# Designing a minibinder against [ribosomal protein bS18]-alanine N-acetyltransferase

The target is [ribosomal protein bS18]-alanine N-acetyltransferase from Actinomycetota.

Target sequence: MMIRPMKWWDLDEVLAIEQQVFGPTAWPPESYWGELARPDRYYVVADAGEVIGYAGLWLVPPDADVQTIAVAPDAQGGGLGRQLLDHLVAVARERGCRRLQLEVRADNDAAIALYTKAGFGLVRRRDRYYPDFSDALVMGSEL

Starting binder: MMSKREKKKEKNKKKYKKLYIKLAKKFGIKIVPDEKLDELYDKDNRKVAEIMSEVLKKERENR

Folding the sequences together gives this model.
Amino acid sequence: MMIRPMKWWDLDEVLAIEQQVFGPTAWPPESYWGELARPDRYYVVADAGEVIGYAGLWLVPPDADVQTIAVAPDAQGGGLGRQLLDHLVAVARERGCRRLQLEVRADNDAAIALYTKAGFGLVRRRDRYYPDFSDALVMGSEL
Amino acid sequence: MMSKREKKKEKNKKKYKKLYIKLAKKFGIKIVPDEKLDELYDKDNRKVAEIMSEVLKKERENR
Repeated sequence: MMIRPMKWWDLDEVLAIEQQVFGPTAWPPESYWGELARPDRYYVVADAGEVIGYAGLWLVPPDADVQTIAVAPDAQGGGLGRQLLDHLVAVARERGCRRLQLEVRADNDAAIALYTKAGFGLVRRRDRYYPDFSDALVMGSEL
Repeated sequence: MMSKREKKKEKNKKKYKKLYIKLAKKFGIKIVPDEKLDELYDKDNRKVAEIMSEVLKKERENR
């Protein structure tokens, strides 16, 4: 298994995982094509002979935002989500960022636990942030 | 001999070149010449993403 830059030819596999993990809240294909088109984005895949996970950053030094982290359902439970997050943290630091933030659904206990264990803390809560009126937590880490 | 990764890239290259040309014609978008398209899909990840993003956005807007 290798974490490597996401390429346009990975997108069919990425989109399949996106649908499996996010269902109705999955980004449409044009969003991912758009992310790869932007010079201020950094996207990777976890490659185990096939794509089993991916993650992406928005880099605006001294700030960075985690755009997404996803792991294919049959690859979950082995710590890959943490490995992808740690990779993004290292890249943000290398690129001169001092602050890394993300938004997570307040009811996503598993993701909140992952970020907390990785040293992210609560920055603020955004009420009724998502289309279904659920709250978001903004979590952050100083680099 | 092509690796598994190289075979996947070539399959997707044929698929997305065909789709790009189809949608660009449909929406009157200036088509990148075929020789340049092959070069882009081989060498310029961001430029491929740019041209595909444009045609796919147009398709979504027309549904």

All structures and binding effects here are a prediction model's estimates, and none has been measured.

## Around the target's Ala37, Pro39 and Trp9

Is binding to the target enhanced by p.Arg46Ile? No, it is predicted to be diminished. Arg46, in the binder's helix 3, lies against the target's Ala37 and Pro39. Isoleucine keeps Ala37 but loses Pro39, probably because its branched side chain is too short.

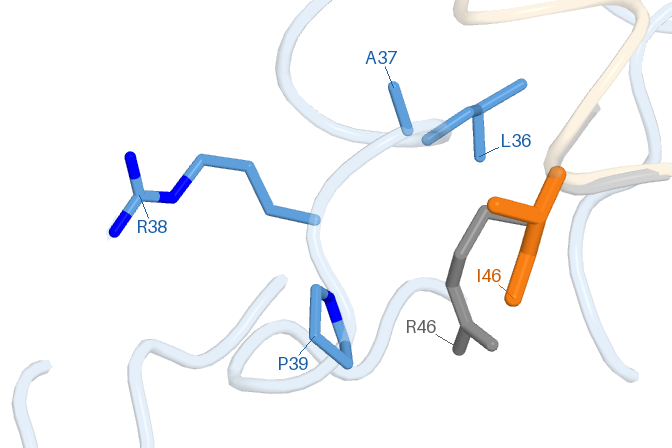
p.Arg46Ile near target Leu36, Ala37, Arg38 and Pro39, with the old side chain gray, the new one orange and target residues blue. Throughout, dashed lines are the polar contacts of just the one model drawn; a bond that most other predictions lack is treated as absent in the text.

Does p.Arg46Phe leave the binder's affinity intact? No, predicted affinity drops. The ring touches target Leu36 and Ala37 but also misses Pro39. Binder Asn12 gains contact with target Trp9, while binder Tyr41 loses its backbone hydrogen bond to target Trp8. Hydrophobic bulk seems a poor substitute for arginine's reach.

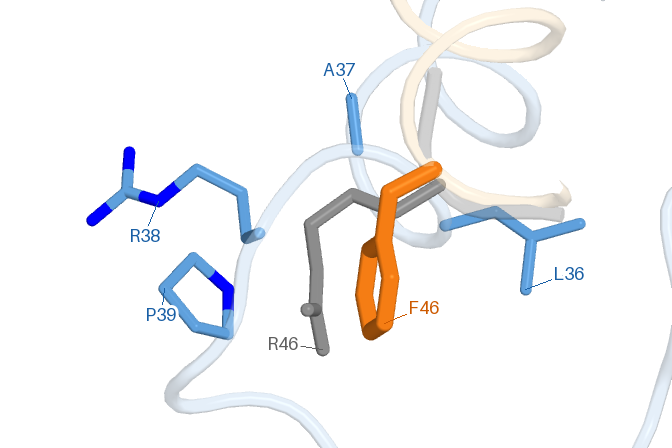
p.Arg46Phe near target Leu36, Ala37, Arg38 and Pro39.

How does p.Glu50Ala change affinity for the target? It probably leaves it unchanged. Glu50 in binder helix 3 rests against target Ala37, which alanine only grazes, and binder Tyr16 loses contact with target Trp8. The glutamate appears to contribute little, but with no gain the starting design remains the running best.

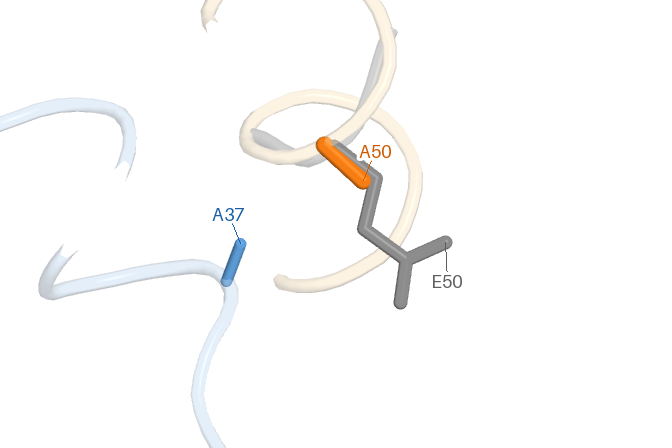
p.Glu50Ala beside target Ala37.

What would you expect if p.Lys9Met were applied to the binder? Expect weaker binding, most likely. In binder helix 1, lysine and methionine both lie against target Trp9, so the contacts do not explain the loss.

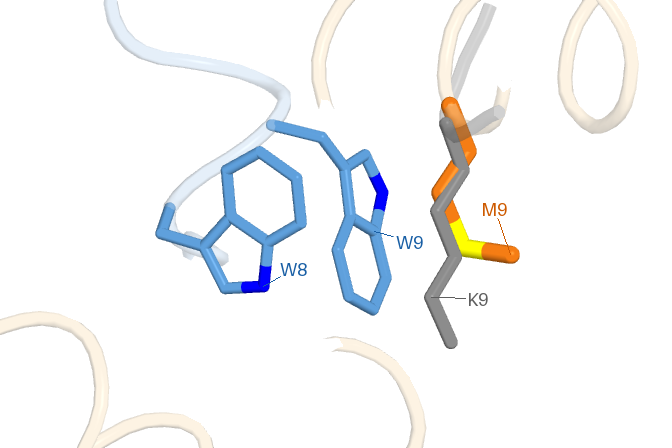
p.Lys9Met beside target Trp8 and Trp9.

Were the binder to carry p.Arg46Glu, how would it fare against the running best? Likely worse. Glutamate only skims target Leu36, Ala37 and Pro39. Binder Leu56 gains contact with target Glu30, but the binder's Lys13 contact and Tyr41 hydrogen bond with target Trp8 disappear, as does binder Glu50's contact with Ala37. Like isoleucine and phenylalanine, glutamate fails to settle against Pro39, which may be the shared problem. Arg46 stays.

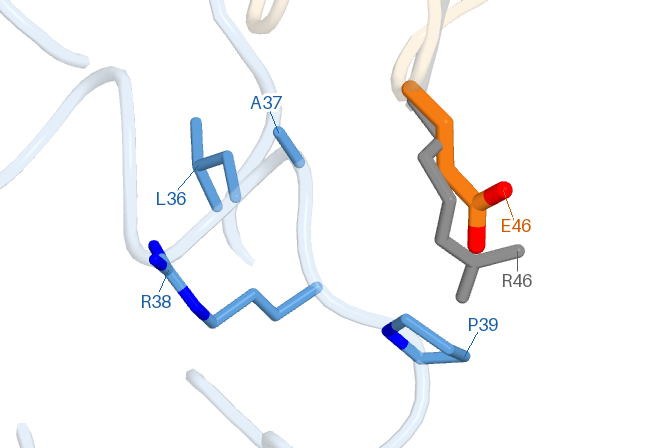
p.Arg46Glu near target Leu36, Ala37, Arg38 and Pro39.

## Facing the target's Trp33 and Leu36

Is binding enhanced by p.Ala49Val? No, it is predicted to be greatly diminished. Ala49 in binder helix 3 nestles against target Trp33, Leu36 and Ala37. Valine touches these and Trp8 too, but the binder shifts position. Its Asn12 loses contact with target Trp8, its Tyr41 loses the hydrogen bond there, and its Asn45 leaves target Lys7. The site probably has no room for a branched side chain.

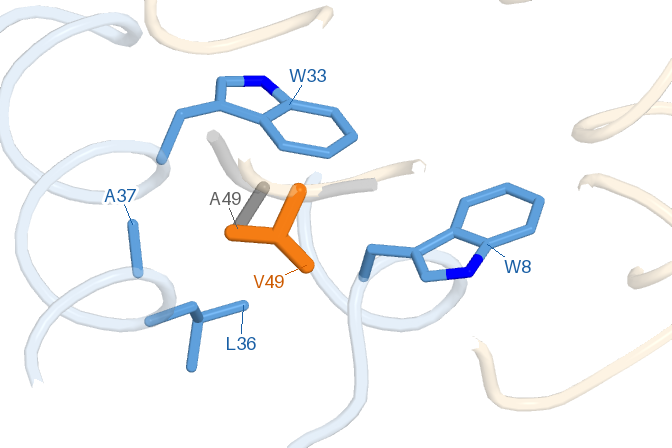
p.Ala49Val among target Trp8, Trp33, Leu36 and Ala37.

Does p.Ala49Gly leave affinity intact? No, predicted affinity actually increases. Glycine only brushes target Trp33, Gly34, Leu36 and Ala37, but binder Val48 now reaches Trp33 and binder Ser53 hydrogen-bonds to the backbone of target Glu30. Binder Tyr16 and Glu50 give up contacts with Trp8 and Ala37, respectively. Glycine usually destabilizes a helix, yet removing the methyl group may let this one sit closer, consistent with valine's result. This design becomes the running best.

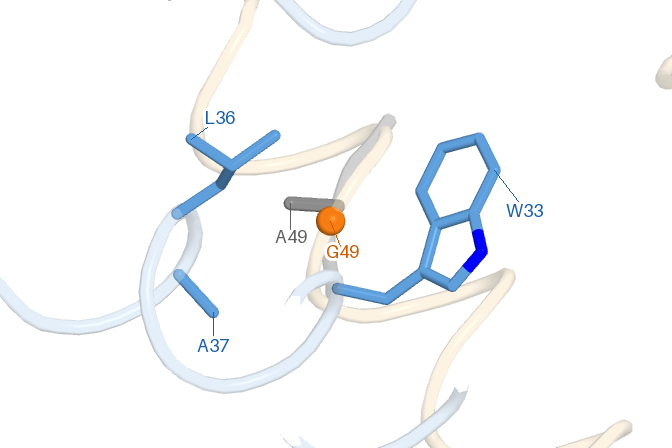
p.Ala49Gly facing target Trp33, Leu36 and Ala37.

## Around the target's Trp8, Asp12 and Glu30

How does p.Lys13His change affinity? It probably lowers it. Position 13 in binder helix 1 touches target Trp8 with either side chain, leaving no clear explanation in the contacts.

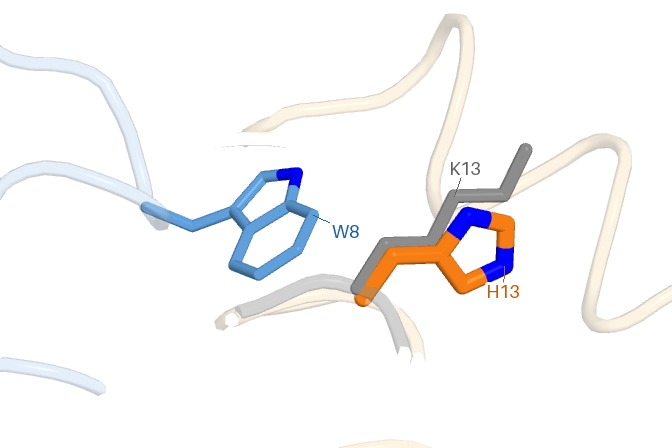
p.Lys13His beside target Trp8.

What would you expect from p.Arg60Glu? Weaker binding is likely. Arg60 in binder helix 3 lies along target Glu30 and forms a salt bridge with it. Glutamate loses both interactions and brings negative charges together, presumably replacing attraction with repulsion.

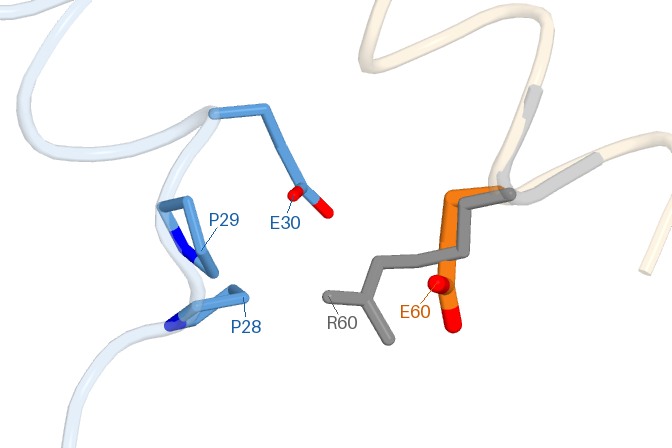
p.Arg60Glu near target Pro28, Pro29 and Glu30.

Were the binder to carry p.Val48Leu, how would it compare with the running best? It would likely fare worse. Both side chains touch target Trp8 and Trp33 from helix 3. With leucine, binder Lys9 and Tyr16 gain contact with Trp8, and binder Asp44 forms a salt bridge with target Lys7. However, binder Asn45 loses its Lys7 contact and its hydrogen bonds to the backbone of target Met6 and Trp8. The larger side chain may dislodge this anchor, outweighing the gains.

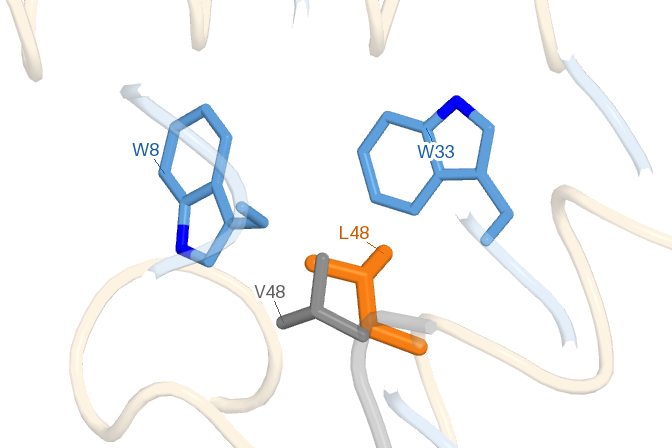
p.Val48Leu beside target Trp8 and Trp33.

Is binding enhanced by p.Tyr16Ala? No, the prediction is a large loss. Tyr16 in binder helix 1 hydrogen-bonds to target Asp12 and rests against both Asp12 and Trp33. Alanine is only just within reach of Trp8 and Trp33. Removing the ring and hydroxyl probably leaves both a gap and a carboxylate short of a partner.

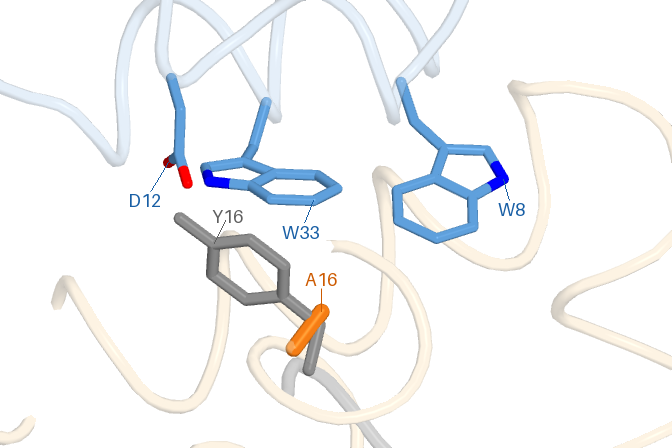
p.Tyr16Ala near target Trp8, Asp12 and Trp33.

## Along the target's N-terminal segment

Does p.Asn45Gln leave affinity intact? No, affinity is predicted to rise. In binder helix 3, glutamine keeps asparagine's hydrogen bonds to the backbone of target Met6 and Trp8 and its contact with Lys7, while also settling against Trp8 and Leu36. The extra methylene seems to add packing without sacrificing the amide's bonds. Binder Lys8 also gains a salt bridge with target Asp10, though it nears the positive Arg4. The mutation joins Gly49 in the running best.

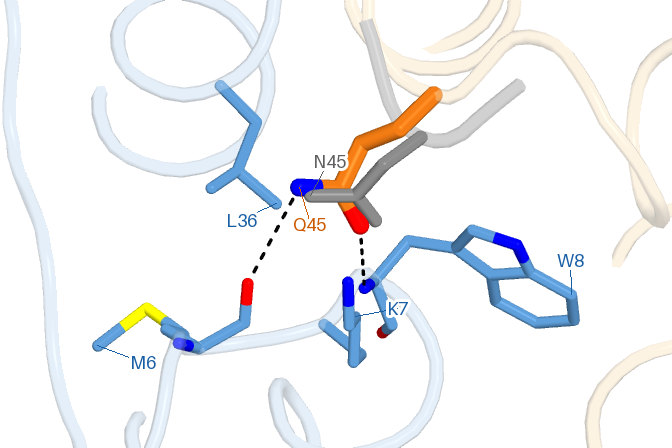
p.Asn45Gln beside target Met6, Lys7, Trp8 and Leu36.

How does p.Arg5Asp/p.Tyr41Phe change affinity? It probably raises it. Arg5 in binder helix 1 sits near the like-charged target Arg4. Aspartate removes that pairing and both touches and hydrogen-bonds to target Trp9, although it lies near the negative Asp10. In binder helix 2, Phe41 keeps tyrosine's packing and backbone hydrogen bond with target Trp8. The contacts change at position 5, but neither mutation is tested alone, so the credit cannot be divided. Both are carried forward.

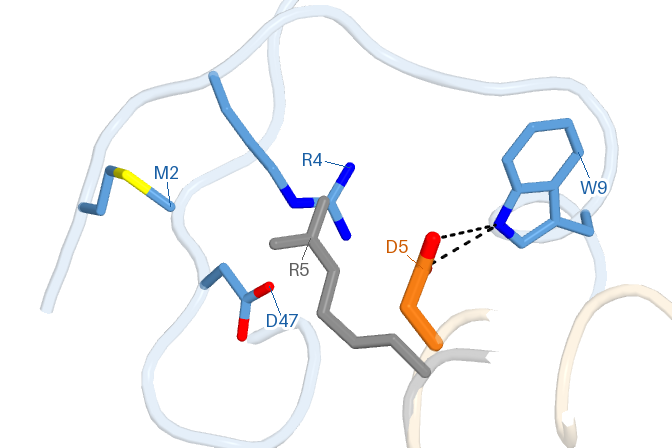
p.Arg5Asp near target Met2, Arg4, Trp9 and Asp47.

What would you expect if p.Val48Tyr were applied? Expect much weaker binding, probably. Tyrosine still touches target Trp8 and Trp33, and binder Lys9 gains contact with Trp8, but binder Gln45 loses its hydrogen bond to the backbone of target Met6. Leucine also breaks that bond from position 45, suggesting that extra bulk at 48 disturbs the neighboring anchor.

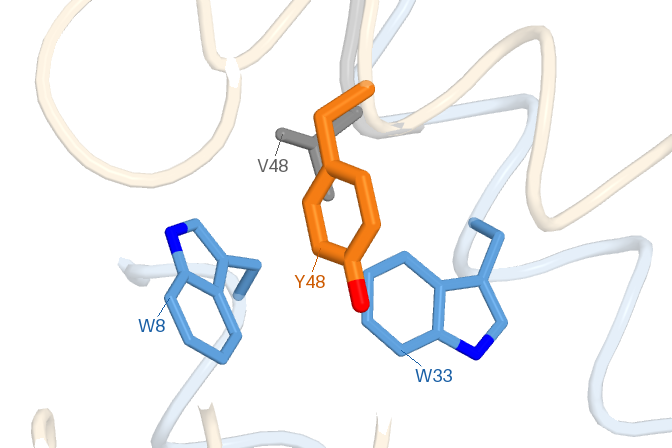
p.Val48Tyr beside target Trp8 and Trp33.

Were the binder to carry p.Phe41Pro/p.Arg46Gln, how would it fare against the running best? Likely far worse. Phe41 holds target Trp8 and Arg46 spans target Ala37 and Pro39, but with both replaced the model cannot place the binder reliably. Proline may distort helix 2, and glutamine may lack arginine's reach. Either or both could be responsible.

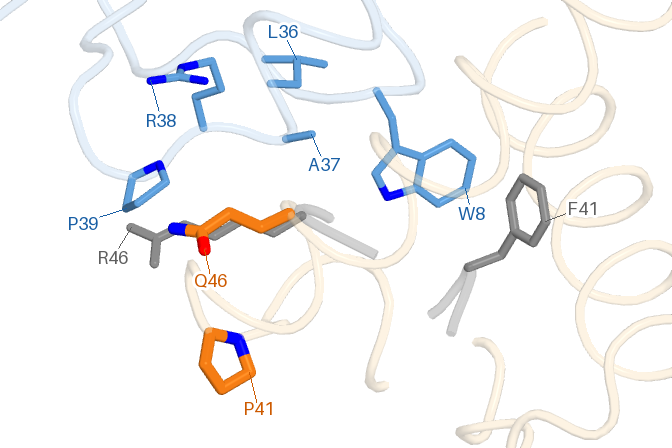
p.Phe41Pro/p.Arg46Gln near target Trp8, Leu36, Ala37, Arg38 and Pro39.

Is binding enhanced by p.Asp5Phe/p.Gln45Glu? No, it is predicted to be diminished. Binder Phe5 gives up aspartate's interactions with target Trp9 and finds no lasting partner. Binder Glu45 keeps its contacts with target Lys7 and Trp8, including the hydrogen bond to Trp8's backbone, but loses Leu36 and the bond to Met6, plausibly because a carboxylate cannot donate a hydrogen bond as an amide does. Binder Lys9 and Tyr16 gain contact with Trp8. The loss cannot be assigned to either mutation alone.

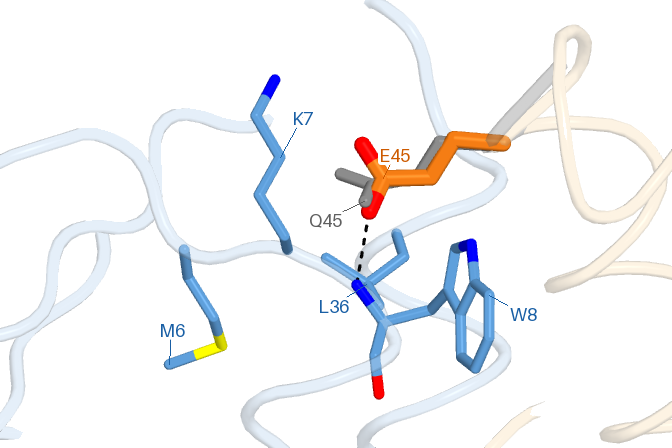
p.Gln45Glu beside target Met6, Lys7, Trp8 and Leu36.

## The complete interface

The best design overall carries p.Arg5Asp/p.Tyr41Phe/p.Asn45Gln/p.Ala49Gly. It is predicted to bind far better than the starting design, with a confidently modelled interface.

Final binder: MMSKDEKKKEKNKKKYKKLYIKLAKKFGIKIVPDEKLDELFDKDQRKVGEIMSEVLKKERENR

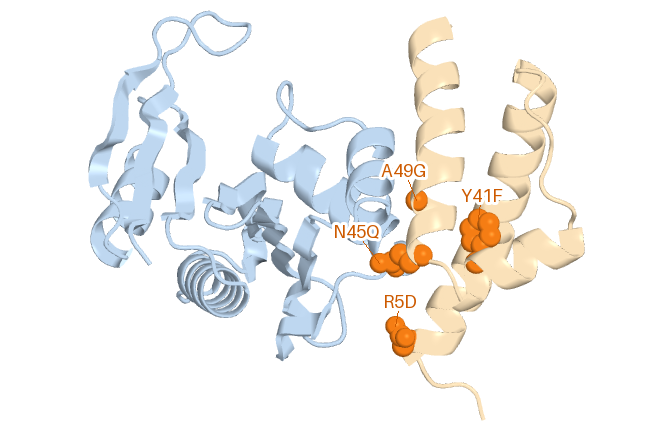
The final complex, with the target pale blue, the binder pale orange and side chains that differ from the start as orange spheres.

The predictions favor a binder that fits closely around the target's Trp8 and Trp33. On binder helix 3, they favor glutamine at 45 to bond with the target backbone, compact valine at 48 and glycine at 49. Arginine suits 46, where it reaches target Pro39, and 60, where it pairs with target Glu30. Position 50 tolerates alanine.

On binder helix 1, they favor Tyr16 for target Asp12 and Trp33, and lysine over methionine at 9 and histidine at 13. Asp5 beside target Trp9 and Phe41 against target Trp8 are supported as a pair.

The predictions argue against added bulk at binder positions 48 and 49, stripping away Tyr16's side chain, shorter replacements for Arg46, and a negative charge facing target Glu30. New contacts appear to be a poor trade when they cost the hydrogen bonds around target Met6 and Trp8.